Side-chain swaps in a nanobody against a TlpA family protein disulfide reductase

The target was a TlpA family protein disulfide reductase from a Chitinophagaceae bacterium.

Target sequence: MGNPVSLADFKGKYVLLDFWASWCVPCRAENPNIVKAFRTYKDKGFTVLGVALERPDDKQLWMDAIHKDQLTWTQVSDFKFWNNDVAKLYGIAAVPQNFLIDPNGKIIEKNIKGEELEKMLTELFVN

Starting nanobody, numbered sequentially along the chain: DVQLVESGGGLVQPGGSLRLSCAASESLLKYPFMAWYRQGPGEQRELVAVIILETSAAYADSVKGRFTISRDNAKNMVYLLMSNLRPEDTAVYYCNRVGSGPWGQGTQVTVSS

Here is the predicted structure of the unmutated complex.
């Protein structure tokens, strides 16, 4: 909620499409790793797009989790829990899951977490 | 609220093609997800295609390989190119930003044998 959304801000960037939820304990545990990656690489051509599988009545819990975990990138939810439309199209049967999307819109990696995320981004942006 | 107007539907024979258009009343740059949904007779509305940003797309299994979603942000347009159409593709088609109303009137696609 902090920054205005504009697709111009995504042009030419690698995007981590991150499926998570405020109620998902393993997601909350991974969030600090994603925050570290975002802060390190956001000015080098990397960003994150969050898709949260929240229940219809969980908007405040979702917003609280975003604030507490410092998830300062673009966040969306349709509040349909496991019937989340985007999650269903991407075949998401568990959270957390993610996809790394290159600047041309192609998925080049799936389900990269912790040290694997850091290693991948180092290879992409540091050589 | 964005207003979305769908068009391009019609009657087509099985195996035919149609291109649906969705005109938005405001800049689509604000919406990282745009999508096409459809609702068949007596059915719930279902998501058939989503485009993330400008080029990353995903599709329902029932339409993979036959439908292509695209967007032209400069013209505030979203498109659905449908090919090799089947009778089961008969539905009212809607575009929307993911998970949000309000909905437009949709555009009817009828595939008759």
């Amino acid at each position: 909620m902090g920054n205005p959304v504009s697709l111009a801000d995504f042009k030419g960037k690698y995007v981590l499409l991150d499926f998570w939820a405020s109620w998902c304990v393993p997601c909350r545990a991974e969030n600090p790793n994603i925050v570290k990656a975002f802060r390190t690489y956001k000015d080098k051509g990397f960003t994150v797009l969050g898709v949260a599988l929240e229940r219809p009545d969980d908007k405040q819990l979702w917003m609280d989790a975003i604030h507490k975990d410092q998830l300062t990138w673009t966040q969306v939810s349709d509040f349909k829990f496991w019937n989340n439309d985007v999650a269903k199209l991407y075949g998401i049967a568990a959270v957390p899951q993610n996809f790394l999307i290159d600047p041309n819109g192609k998925i080049i990696e799936k389900n990269i977490k912790g040290e694997e995320l850091e290693k991948m981004l180092t290879e992409l942006f540091v050589n | 609220d964005v207003q979305l107007v769908e068009s391009g539907g019609g009657l087509v024979q099985p195996g035919g093609s149609l291109r649906l258009s969705c005109a938005a009343s405001e800049s689509l740059l604000k919406y990282p997800f745009m999508a096409w949904y459809r609702q068949g007779p007596g059915e719930q509305r279902e998501l058939v295609a989503v485009i993330i940003l400008e080029t990353s797309a995903a599709y329902a299994d029932s339409v993979k390989g036959r439908f292509t979603i695209s967007r032209d942000n400069a013209k505030n347009m979203v498109y659905l190119l449908m090919s090799n159409l089947r009778p089961e593709d008969t539905a009212v088609y809607y575009c929307n930003r993911v998970g949000s109303g309000p909905w437009g009137q949709g555009t009817q696609v009828t595939v008759s044998s």

All structures and binding changes described here came from computer prediction, and none was measured in the lab.

We began with Y31L and I52F, which together reduced predicted binding. Binder position 31, in CDR1, only grazed the target's L7 with either side chain. In CDR2, I52 had rested against the target's Y90, whereas phenylalanine reached V15, L49 and I101. Meanwhile the binder's L29 lost its hold on the target's L7, including a backbone hydrogen bond. The larger ring may have shifted the fit, though neither swap was tested alone.

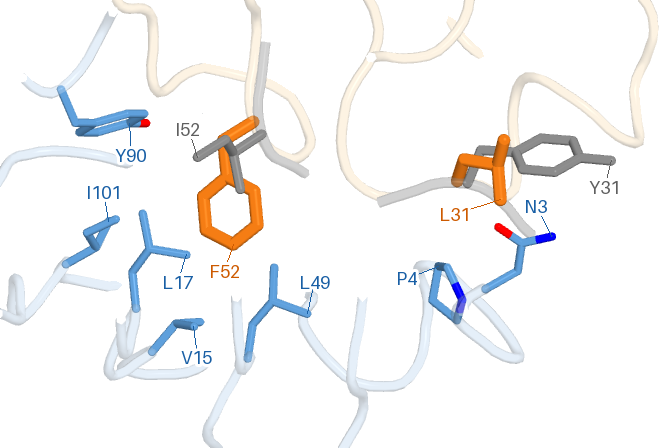
I52F and Y31L near target residues V15, L49, Y90 and I101, with old side chains in gray, new ones in orange and the target's residues in blue. These views use one predicted model apiece and draw its polar contacts as dashes; the text counts only contacts that most of the models share.

After I52N and L53A, predicted binding was much weaker than for the parent sequence, the best design so far. These CDR2 residues had covered the target's Y90, F10 and V15, and the variant could not be placed reliably. Making one side chain polar and shortening the other probably removed too much hydrophobic surface.

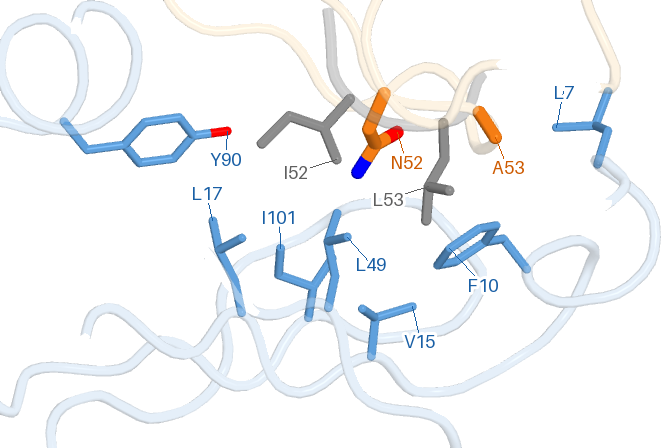
I52N and L53A with target residues F10, V15 and Y90.

Next came S56Y with G99D, and modelled affinity fell sharply. The binder's S56, in CDR2, had touched the target's I101 and hydrogen-bonded to the backbone of G105, while G99, in CDR3, lay at the fringe near the target's D78 and D85. No dependable complex emerged. A bulky ring or a new acid near two aspartates could each have been responsible.

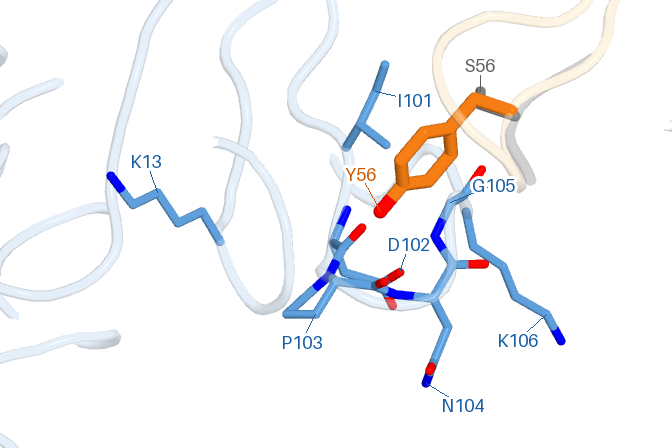
S56Y, laid onto the earlier design's pose, near target residues I101, N104 and G105.

The interaction made by the P32L variant lost predicted strength against the parent sequence. This CDR1 proline had sat on the target's V5 and L49, and leucine added L7 and F10. However, the binder's F33 lost the target's V51, and its Y37 no longer leaned on D85. Extra hydrophobic contact here apparently came at the neighbors' expense.

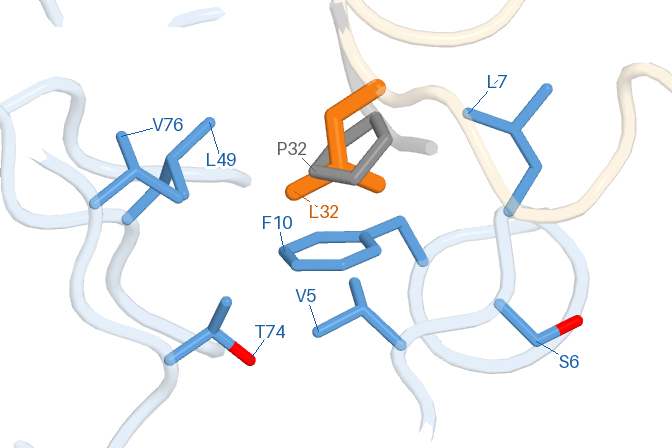
P32L among target residues V5, L7, F10 and L49.

At the same position, P32Q greatly boosted predicted binding. Glutamine kept the contact with the target's L49 and reached T74, forming a hydrogen bond that neither proline nor leucine could offer. That polar anchor plausibly explained the gain, even though the binder's L29 and Y37 lost their hydrogen bonds to the target's L7 and D85. This variant became the parent sequence.

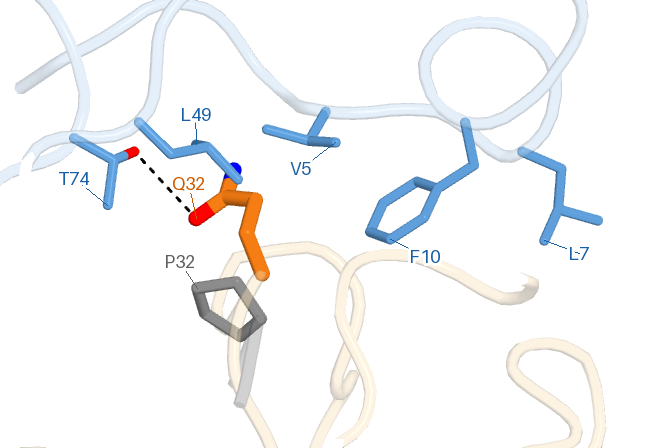
P32Q with target residues L49 and T74.

Computed binding after V98L was far weaker. Valine in CDR3 had touched the target's V86, and leucine touched both V86 and V76. Other contacts shifted, with more appearing than disappearing, so they did not explain the drop.

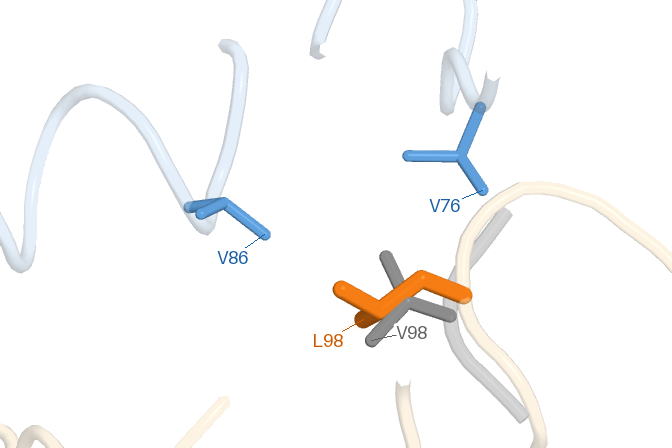
V98L beside target residues V76 and V86.

The following step was S56L, which lowered expected affinity a great deal. Leucine still met the target's I101 but gave up the contact and backbone hydrogen bond with G105. The binder's Q32 also traded its bond to the target's T74 for one to the backbone of V5. Position 56 seemed to need a polar group to hold the G105 loop.

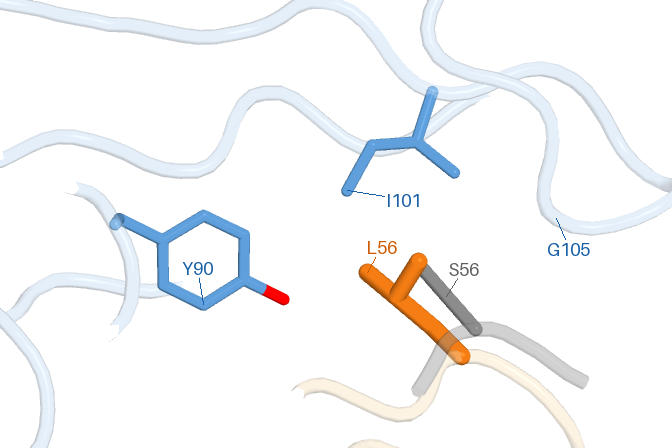
S56L with target residues Y90, I101 and G105.

The variant carrying L29S and G99S kept roughly the predicted strength of the parent sequence. The binder's L29, in CDR1, had lain across the target's V5, S6, L7 and F10, and serine made no lasting contact. Position 99 remained peripheral, near the target's S77. The leucine's broad contact therefore looked dispensable, but the parent sequence stayed unchanged.

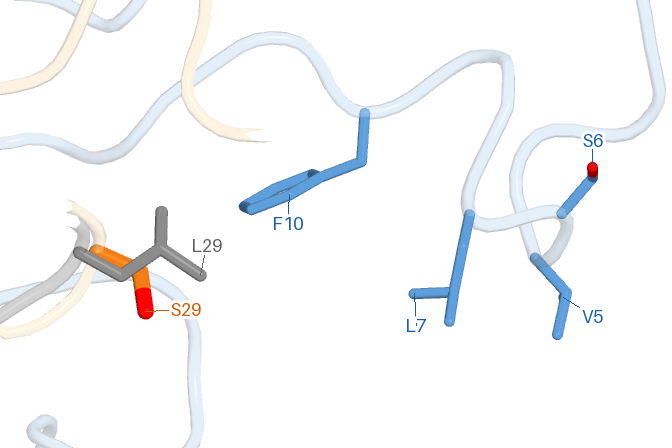
L29S near target residues V5, S6, L7 and F10.

Together, E54W and A58R in CDR2 strongly reduced predicted binding. Tryptophan kept the glutamate's contact with the target's F10 and added K11. Arginine kept the alanine's contacts with the target's L89 and Y90 and added a hydrogen bond to the L89 backbone. Only the binder's L29 lost a contact, with the target's F10, which hardly accounted for so large a decline.

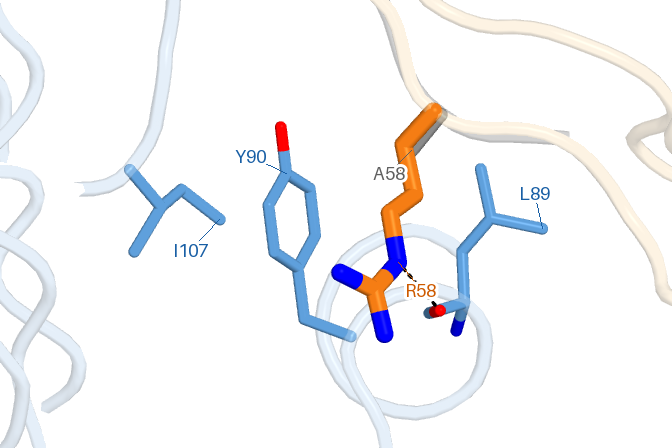
A58R beside target residues L89, Y90 and I107.

With F33H, modelled binding was much weaker. This CDR1 phenylalanine had nestled among the target's L17, L49, V51 and V76, and with histidine the binder had no trustworthy placement. A smaller, polar ring was probably a poor match for such a hydrophobic patch.

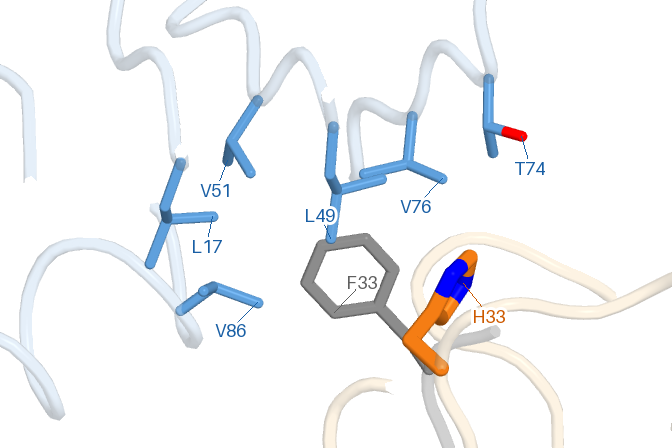
F33H among target residues L17, L49, V51 and V76.

Then came T55D, and computed affinity dropped steeply. In the parent sequence this CDR2 threonine only skimmed the target's P103, N104 and G105, and aspartate stayed just as loosely near the last two. The contacts offered little explanation, although a negative charge beside backbone carbonyls may have been costly.

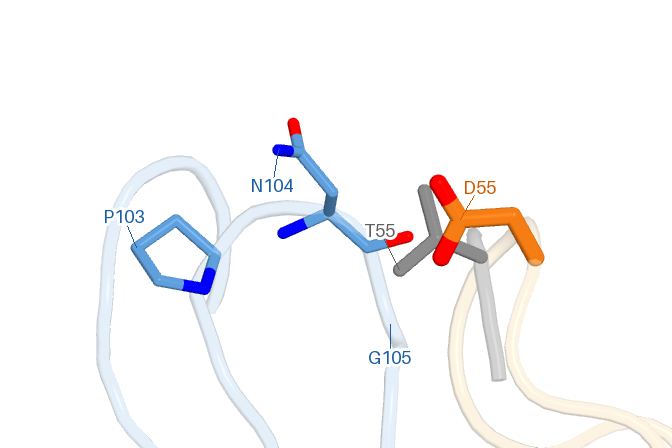
T55D near target residues P103, N104 and G105.

The interaction made with L29S and S56H gained predicted strength over the parent sequence. Serine at 29 again shed the leucine's contacts. Histidine at 56 preserved the contacts with the target's I101 and G105, including the backbone hydrogen bond, while adding contacts with I107 and Y90 and a hydrogen bond to Y90. Since L29S had appeared in a neutral pair, histidine was the likelier contributor, though it was not tested alone. Both swaps were carried forward.

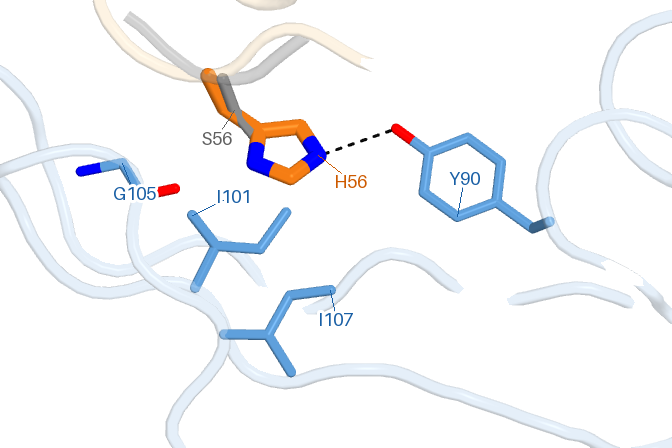
S56H with target residues Y90, I101, G105 and I107.

In this new parent sequence, F33W with V98E cut predicted binding severely. Tryptophan retained the target's L49 and V76 and gained V86, but lost L17 and V51. Glutamate kept the target's V76 and lost V86, and the binder's Q32 slipped off the target's L49. The ring may have been too large for the patch, or the charge unwelcome beside the valines.

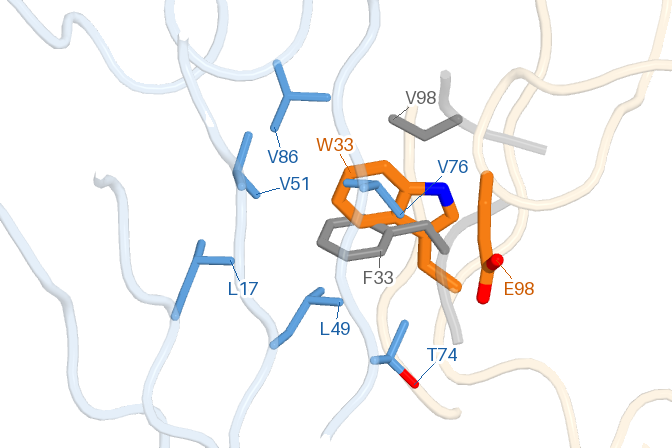
F33W and V98E with target residues L17, L49, V51, V76 and V86.

Expected binding after V50K and A58I was far weaker. Both CDR2 positions had faced the target's helix, V50 against L89 and A58 against L89 and Y90, and the variant found no convincing arrangement. Burying a lysine there, or crowding the alanine's space with a branched side chain, could have disrupted the fit.

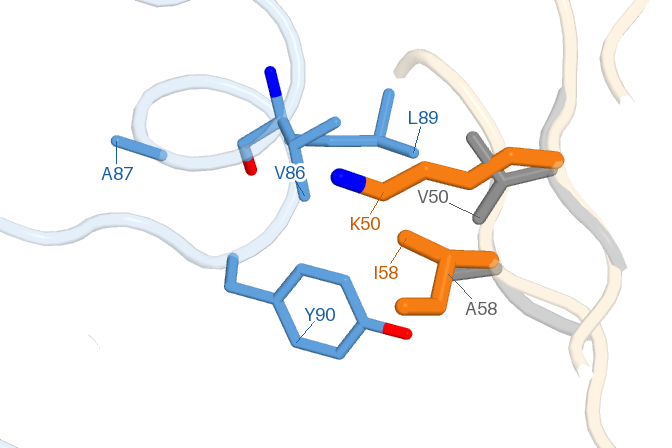
V50K and A58I, laid onto the earlier design's pose, near target residues V86, L89 and Y90.

The next swap, H56F, greatly lowered modelled affinity. Phenylalanine touched the target's V15, I101 and G105, but lost Y90, I107 and both hydrogen bonds. Because the rings are broadly similar in size, this suggested that histidine's polar nitrogens mattered more than its bulk.

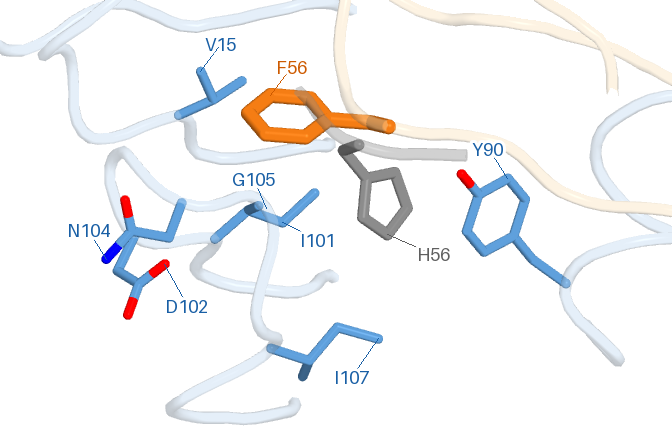
H56F with target residues V15, Y90, I101 and G105.

The variant with H56T and Y59A lost much of its predicted strength against the parent sequence. Threonine kept only the hydrogen bond to the target's G105 backbone, giving up Y90, I101 and I107. Binder position 59 merely brushed the target's L89 before and after. Threonine was probably too short to bridge the site, although removing the tyrosine may also have unsettled CDR2.

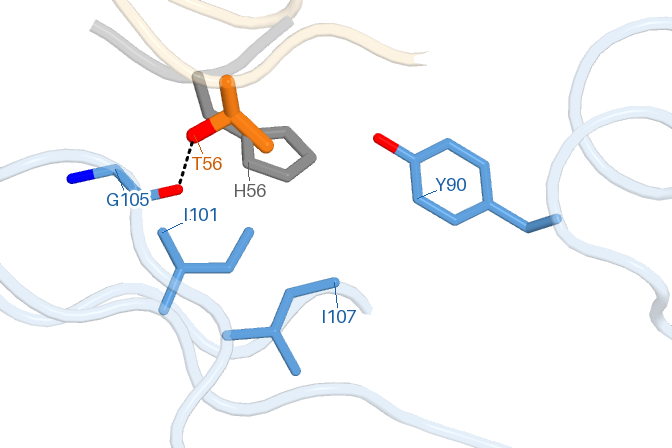
H56T with target residues Y90, I101, G105 and I107.

L53F did not appreciably alter predicted binding. By then the binder's L53 was only in light contact with the target's K13 and V15, and phenylalanine settled against both and against T47. The binder's V50 gained contact with the target's Y90 while H56 lost its packing there, so the changes may have cancelled. The swap was not kept.

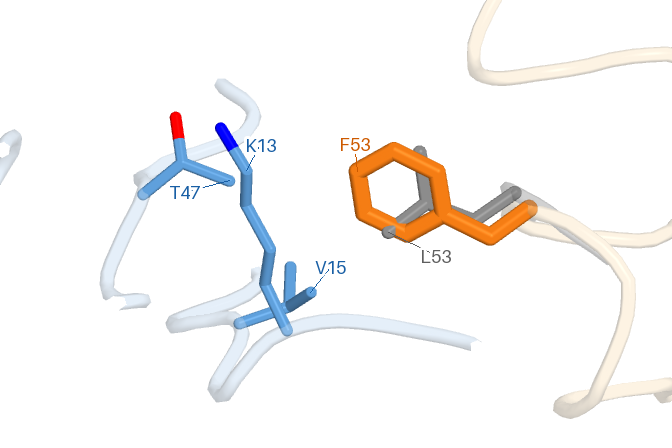
L53F beside target residues K13, V15 and T47.

Computed binding after V50L and S100G was stronger. Valine had touched only the target's L89, while the longer leucine spanned L89 and Y90, although the binder's framework residue L47 lost the target's V86. Position 100, in CDR3, made no persistent contact as either residue. Better coverage of the helix was a plausible cause, but an effect of glycine on the loop could not be excluded. Both swaps were kept.

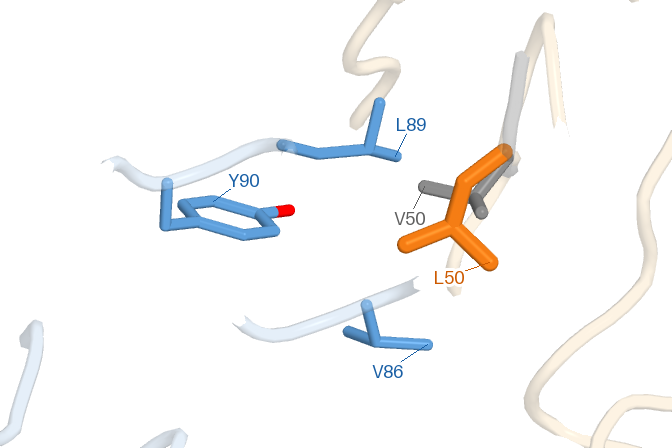
V50L with target residues V86, L89 and Y90.

That variant was the best design overall. It carried L29S, P32Q, V50L, S56H and S100G, had a confidently modelled interface, and was predicted to bind far better than the starting nanobody.

Final sequence: DVQLVESGGGLVQPGGSLRLSCAASESLSKYQFMAWYRQGPGEQRELVALIILETHAAYADSVKGRFTISRDNAKNMVYLLMSNLRPEDTAVYYCNRVGGGPWGQGTQVTVSS

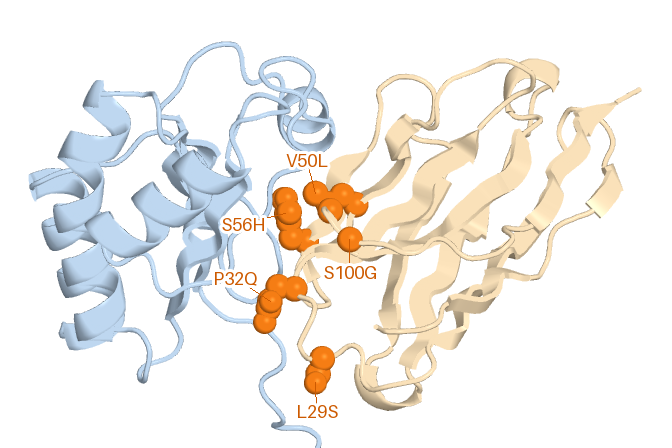
The whole final complex, with the target in pale blue, the binder in pale orange and the side chains that differ from the start as orange spheres.

Taken together, the predictions favored closely fitted hydrophobic side chains with hydrogen bonds on either side. The binder's F33 covered the target's L17, L49, V51 and V76, with I52 also touching L17. Along the target's helix, the binder's L47 met D85 and L89, L50 and a small A58 met L89 and Y90, and V98 lay between V86 and the nearby V76. The polar anchors were glutamine at binder position 32, bonded to the target's T74, and histidine at 56, bonded to the target's Y90 and G105 backbone. Position 29 could do without its leucine, and 53 accepted leucine or phenylalanine.

Among single swaps, the predictions disfavored leucine at binder positions 32, 56 and 98, phenylalanine at 56, histidine at 33 and aspartate at 55. Paired swaps argued more tentatively against charges at 50, 58, 98 and 99, larger rings at 33 and 52, and stripping hydrophobic surface from 52 and 53. Added contacts alone were a poor guide, and the predictions favored side chains that matched both the space and the hydrogen-bonding partners this target offered.